The starting design was a 121-residue nanobody set against the helices and adjoining loops of XisI, a protein from Cyanobacteriota.

Target sequence: MDSHIIFYRECVKNFLGQYESLQDENSKIELIFDDERMRYMVLWVGWHKYKRIHQCAVHIDIVGDRILIQRNDTEDAIAEKLVEMGISQENILMSFIHPQHQDYEEKEVGVVAAIANAN

Starting binder: EVQLVESGGGVVQPGGSLRLSCAASGFTIKDYNMYWYRQAAGIERELIASISVKGVLLYVKSVKGRFTISRDNSENTMYLQMNSLRAEDTGLYYCATLEKDKPGRDEKDHWGQGTLVTVSS

Co-folded model of the target and the binder:
Amino acid sequence: MDSHIIFYRECVKNFLGQYESLQDENSKIELIFDDERMRYMVLWVGWHKYKRIHQCAVHIDIVGDRILIQRNDTEDAIAEKLVEMGISQENILMSFIHPQHQDYEEKEVGVVAAIANAN
Amino acid sequence: EVQLVESGGGVVQPGGSLRLSCAASGFTIKDYNMYWYRQAAGIERELIASISVKGVLLYVKSVKGRFTISRDNSENTMYLQMNSLRAEDTGLYYCATLEKDKPGRDEKDHWGQGTLVTVSS
Repeated sequence: MDSHIIFYRECVKNFLGQYESLQDENSKIELIFDDERMRYMVLWVGWHKYKRIHQCAVHIDIVGDRILIQRNDTEDAIAEKLVEMGISQENILMSFIHPQHQDYEEKEVGVVAAIANAN
Repeated sequence: EVQLVESGGGVVQPGGSLRLSCAASGFTIKDYNMYWYRQAAGIERELIASISVKGVLLYVKSVKGRFTISRDNSENTMYLQMNSLRAEDTGLYYCATLEKDKPGRDEKDHWGQGTLVTVSS
């Protein structure tokens, strides 16, 4: 495994691990870390009365040498935090913007992202 | 020419301490993310700790609380203080820079040759 990819994996897990103890009266955080496929998720799970709470707050993939932020429903600037940890900004893509709204072509990982939309 | 030279490895008893140094030349250490990796026999190289340009520290779970990464910009040297050493810490320890895309520079990953740490009873 490339040493860059090992570093990316540890950065993502370290960053997302901060959410582990969050809870409210109706729900708590579940972390889903799959190091084999390099898929990382933060879920709210619980119940409000009879309504199921099952909600993805963050979804990050590592594909090739790229970090793909598939979903971020937090107030944290996740891409900026990963850069501060040492990940190069050009290797972080905001993948939650539909390809038809992007300013450039789809990349080799099959995900299209507009860097201008990251902020 | 970019060079990284590790030193400070040796043989210690379990529970002992060692301080590794990574002397850098050909670049200014404060401008790069710096890393410690280790490799035990028959195992892939693993990340131990890193310090980013912004000074953000990362430790893997197996060493957190026992190891401390630091750098001295005036000596252009990075350190790894290793306390409470265990047999599983035995291996060849490498320092590295993995950030290669600084503006105006054509850089690639750089590794030292490594320093051997042996923890045995």

Numbering runs sequentially along each chain, not by an antibody scheme. All structures and outcomes here are unverified computational predictions, not measurements.

The binder covered three patches. Its Y37, L98, D109 and W111 surrounded target S3 and H4. Further along that helix, binder Y35, L47, L58 and V60 lay over target F7, E10 and C11. Binder N33, S52, K54 and V56 met target E84, M85 and G86, where another helix ran into a loop.

## Variant 1: L98→V and E107→N

Carrying L98→V and E107→N, the binder formed a far weaker predicted interaction than the starting design. In CDR3, L98 had rested against target S3 and H4, its backbone hydrogen-bonded to H4, while E107 had no regular partner. The variant could not be placed reliably, and the pair alone did not show which edit mattered.

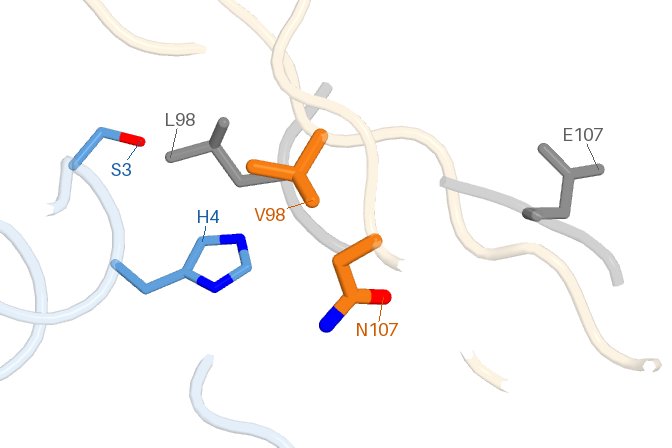
L98→V and E107→N near target S3 and H4, with old side chains gray, new ones orange and target residues blue. Dashes in these pictures mark polar contacts in a single prediction; the text goes by what most predictions agree on, which may be fewer bonds.

## Variant 2: L98→V

L98→V alone gave a far worse predicted binder, again without a dependable placement. Valine is shorter than leucine and branches closer to the backbone, so it probably fitted less well over target S3 and H4.

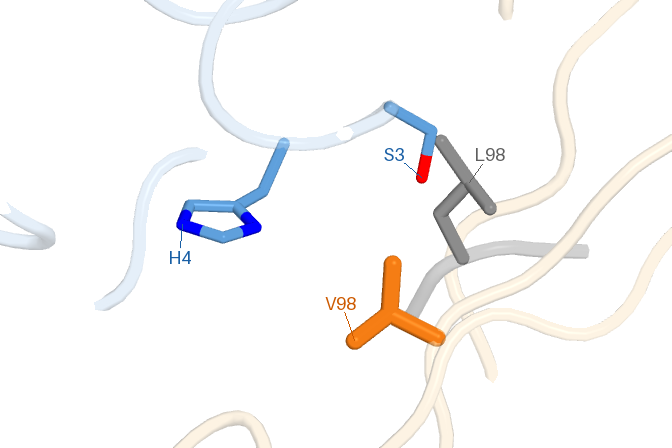
L98→V beside target S3 and H4.

## Variant 3: K54→R

When K54→R was made, the binder was predicted to bind far worse. The CDR2 lysine had leaned on target E84. Arginine keeps the positive charge, so its broader tip may have been the difficulty, but the modelled complex was too uncertain to tell.

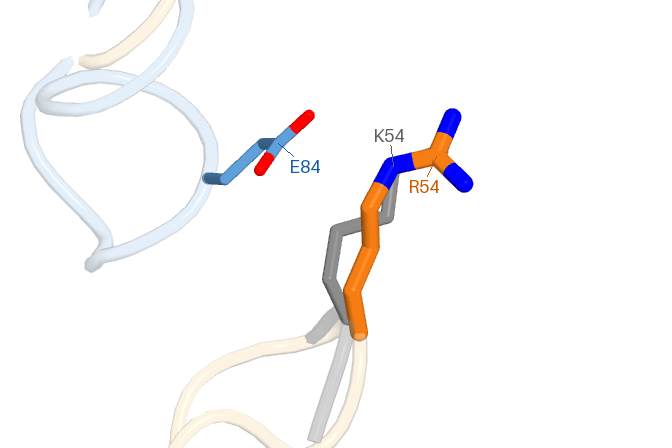
K54→R near target E84, overlaid on the earlier design's pose.

## Variant 4: S50→D and L58→D

S50→D and L58→D together were expected to lower affinity sharply. In CDR2, S50 had grazed target F7, and L58 had covered target E10 and C11. No clear binding arrangement remained. Placing carboxylates beside an aromatic ring and an acidic side chain was plausibly costly, though the two effects were not separated.

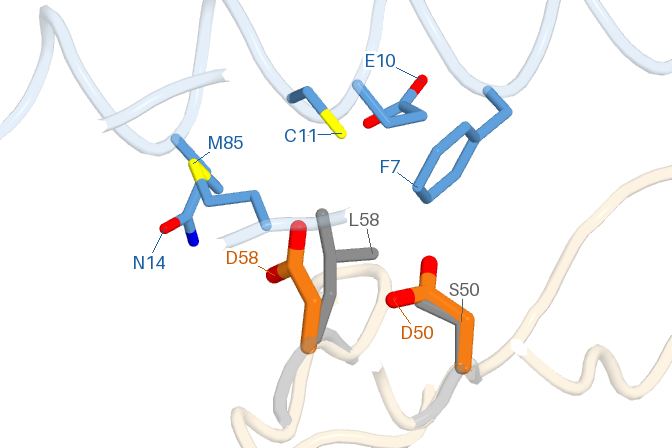
S50→D and L58→D near target F7, E10 and C11, overlaid on the earlier design's pose.

## Variant 5: Y35→I

With Y35→I, the modelled interaction was far stronger than that of the starting design. Both side chains at this CDR1 position sat against target F7. Elsewhere, binder R45 gained a hydrogen bond to target S3, and binder L58 reached target N14. The smaller, wholly nonpolar isoleucine may have let the binder settle better along the helix. This variant became the current lead.

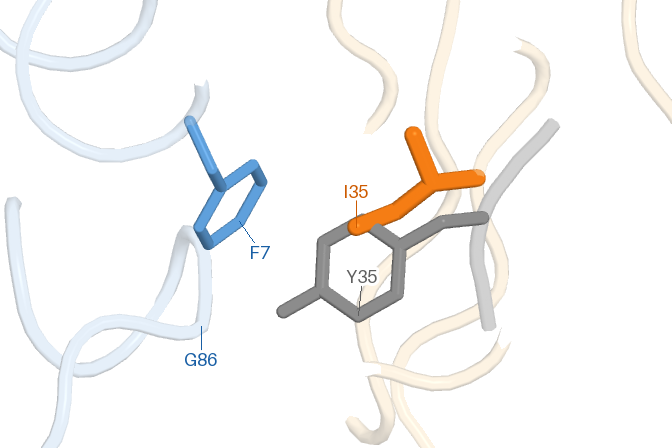
Y35→I with target F7 and G86.

## Variant 6: N33→D and D101→Y

N33→D with D101→Y made a far worse predicted binder than the current lead. In CDR1, N33 had hydrogen-bonded to the backbone of target G86, which aspartate only brushed, perhaps because it lacks the amide's donor group. In CDR3, D101 had skimmed target S88 and E90, whereas tyrosine touched H4 and made hydrogen bonds with D65 and N91. These gains came with lost contacts from binder Y37 and R45 to target S3. New contacts need not add up to a better interface.

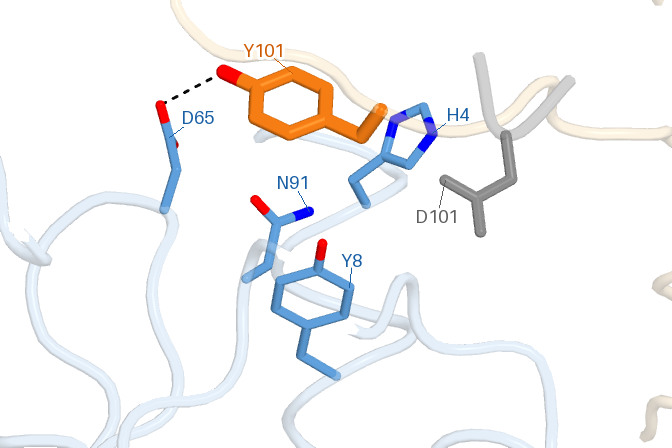
D101→Y among target H4, Y8, D65 and N91, with the old binder overlaid on the new pose.

## Variant 7: S50→I

Once S50→I was made, computed binding was far worse. The small CDR2 serine had only just reached target F7, and the variant had no trustworthy placement. Isoleucine might seem a natural partner for phenylalanine, but there was probably too little room here for a branched side chain.

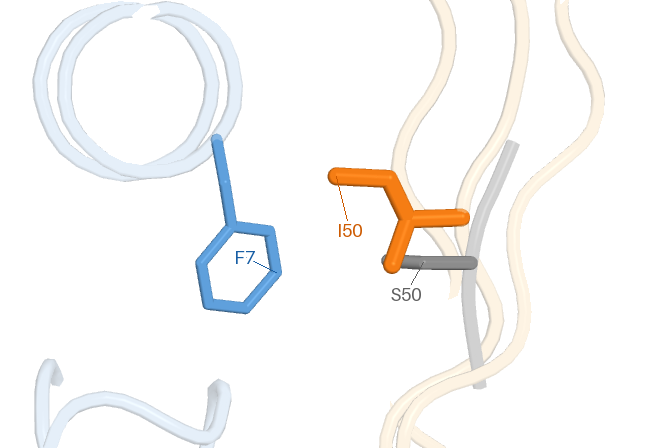
S50→I beside target F7.

## Variant 8: L58→N and D101→N

L58→N and D101→N were expected to reduce affinity greatly. Binder L58 had spanned target E10, C11 and N14, while D101 was peripheral. Losing the leucine's nonpolar surface seems the likelier cause, but with paired edits and no reliable complex, that remains an inference.

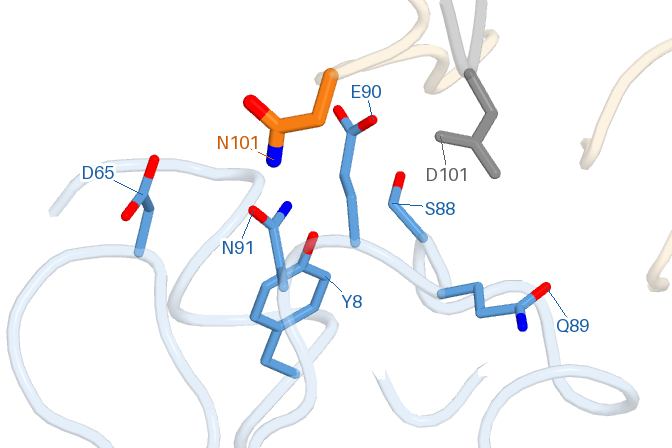
D101→N near target S88, E90 and N91, overlaid on the earlier design's pose.

## Variant 9: E99→L

Carrying E99→L, the binder had a weaker predicted interaction than the current lead. The CDR3 glutamate had lightly touched target H4, and leucine found no lasting partner. Binder K61 and K100 gained salt bridges to target E20 and E90, respectively. At target S3, binder D109 gained a hydrogen bond while R45 and L98 lost contact. A nonpolar residue here may have disturbed how the loop sat.

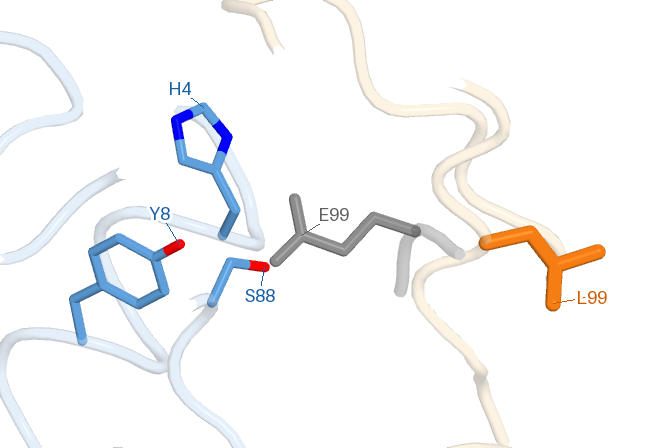
E99→L with target H4, Y8 and S88.

## Variant 10: S52→Y

S52→Y yielded a far worse binder in the prediction. In CDR2, serine had hydrogen-bonded to the backbone of target E84 and nestled against M85. The variant found no convincing position, suggesting that so close an approach to the backbone left no space for a ring.

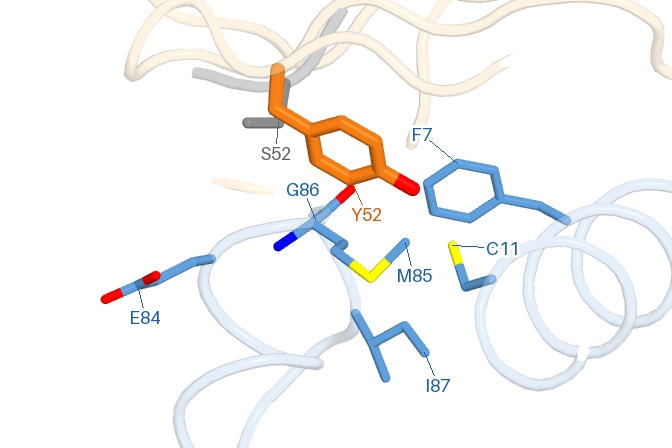
S52→Y near target E84, M85 and G86, overlaid on the earlier design's pose.

## Variant 11: E99→Q

When E99→Q was made, the binder was predicted to bind about equally well, and the current lead was kept. Glutamine gave up the faint contact with target H4, while binder K102 came to rest on target E90. Set beside the leucine result, this suggests that polarity mattered more than charge at position 99.

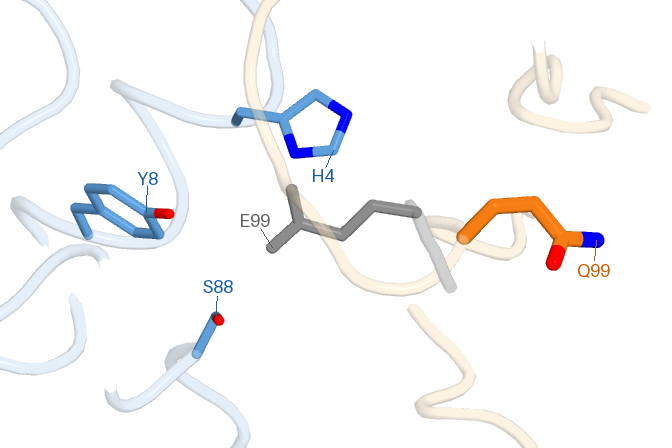
E99→Q with target H4, Y8 and S88.

## Variant 12: I35→M and S52→R

I35→M and S52→R were expected to cut affinity steeply. Binder I35 had lain against target F7, and S52 against target E84 and M85, but the new contacts could not be assigned. Arginine may have crowded position 52 as tyrosine seemed to, although methionine could also have contributed.

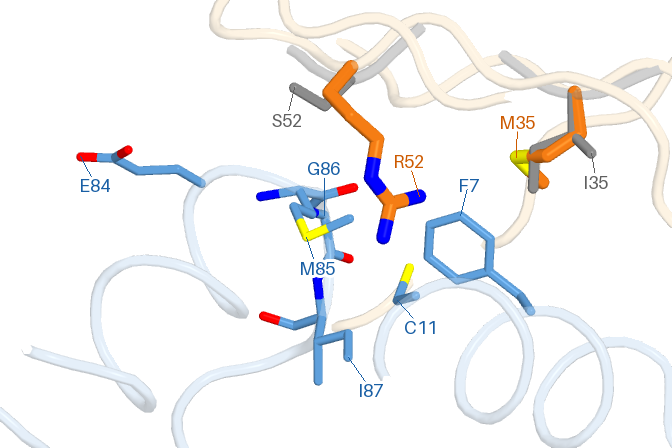
I35→M and S52→R near target F7, E84 and M85, overlaid on the earlier design's pose.

## Variant 13: V56→K

With V56→K, the computed interaction was weaker than that of the current lead. The CDR2 valine had touched target E84 and M85. Lysine kept only M85 and formed no salt bridge with E84, so a compact nonpolar group apparently suited this spot better. Among more distant shifts, binder D109 gained a hydrogen bond to target S3 but also approached the like-charged target D2.

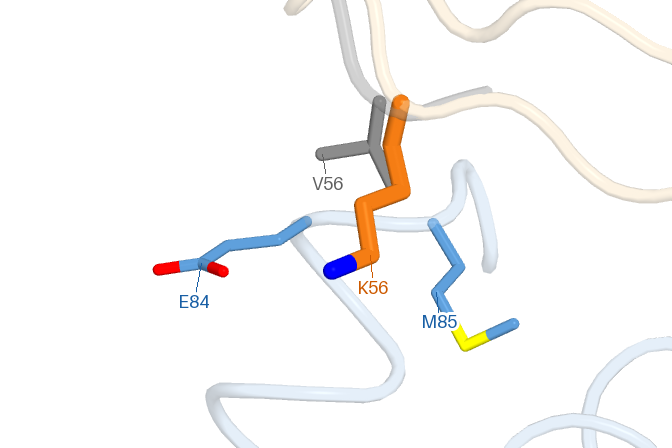
V56→K beside target E84 and M85.

## Variant 14: N33→S and E99→L

N33→S plus E99→L produced a far worse modelled binder. Serine lost the hydrogen bond to target G86, and leucine again had no stable contact. The binder shifted, bringing its Y37 onto target I6 and its S50 onto target F7, while its R45 and L98 let go of target S3. E99→L alone had cost less, which suggests that shortening N33 added to the loss.

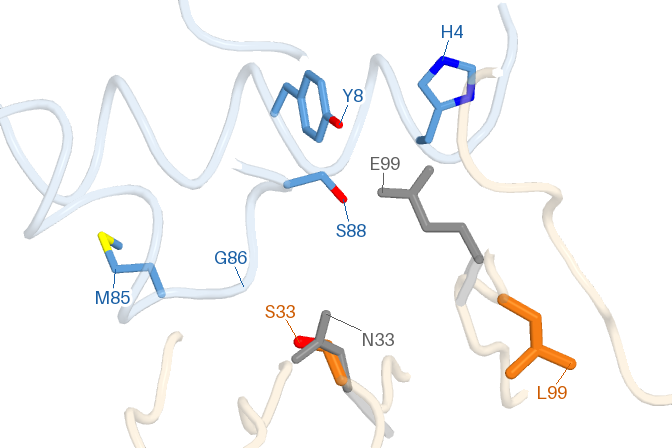
N33→S and E99→L with target H4, M85 and G86.

## Variant 15: D101→S and E107→N

When D101→S and E107→N were made, the binder was predicted to bind better. Serine gave up the marginal contacts with target S88 and E90, while asparagine settled against target H4, which E107 had not engaged. Removing two negative charges from CDR3 may also have eased repulsion from acidic target residues such as E90, though neither edit was tested alone. The hydrogen bond from binder R45 to target S3 disappeared, so it seemed dispensable. This variant became the current lead.

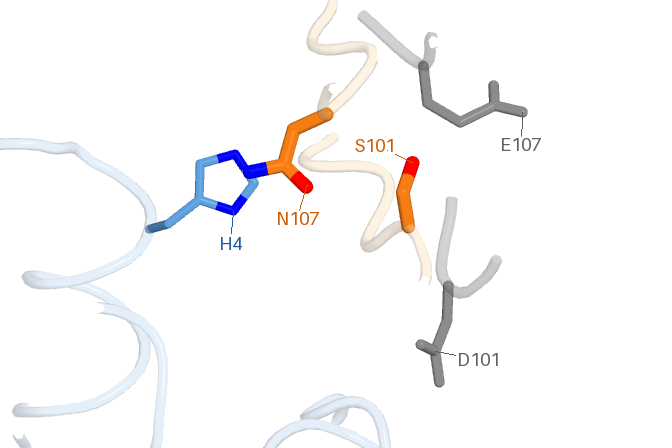
D101→S and E107→N near target H4, with the old binder overlaid on the new pose.

## Variant 16: L98→V

L98→V in the current lead was expected to lower affinity. Valine kept target H4 but exchanged S3 for F7. Binder D109 gained a hydrogen bond to target S3 and lost its packing against H4. The penalty was milder than in the starting design, yet leucine's longer reach appeared preferable in both settings.

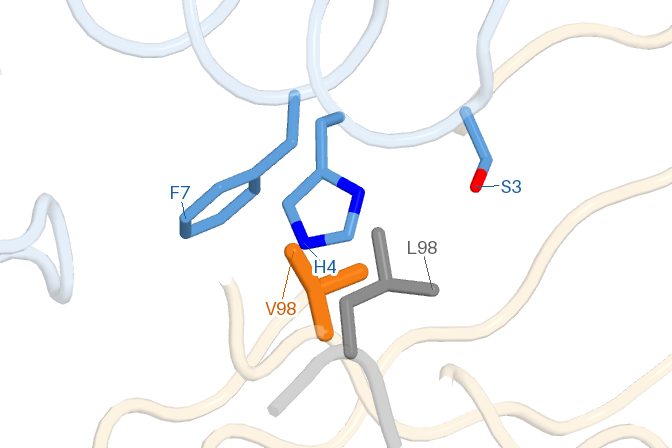
L98→V with target S3, H4 and F7.

## What the predictions favor

The best design was variant 15, which carried Y35→I, D101→S and E107→N. It was predicted to bind far better than the starting design, with a confidently modelled interface.

Final binder: EVQLVESGGGVVQPGGSLRLSCAASGFTIKDYNMIWYRQAAGIERELIASISVKGVLLYVKSVKGRFTISRDNSENTMYLQMNSLRAEDTGLYYCATLEKSKPGRDNKDHWGQGTLVTVSS

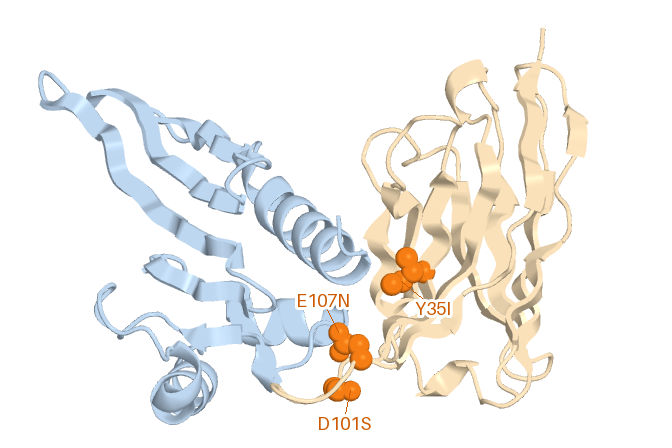
The final complex, with the target pale blue, the binder pale orange and the side chains changed by Y35→I, D101→S and E107→N as orange spheres.

Along the target helix bearing F7, E10, C11 and N14, the predictions favor aliphatic binder side chains: I35, L47, L58 and V60. At target E84 to G86, they favor a close fit, with binder N33 and S52 hydrogen-bonding to the backbone and a compact V56 alongside. Around target S3 and H4, they favor binder L98, supported by Y37, K100, D109 and W111, in a less acidic CDR3 setting that pairs S101 with N107 and keeps position 99 polar.

The predictions argue against bulk at binder positions 50 and 52, arginine at 54, lysine at 56, valine at 98 and leucine at 99. Replacing N33 or making L58 polar also looks unfavorable, although that evidence comes only from paired edits.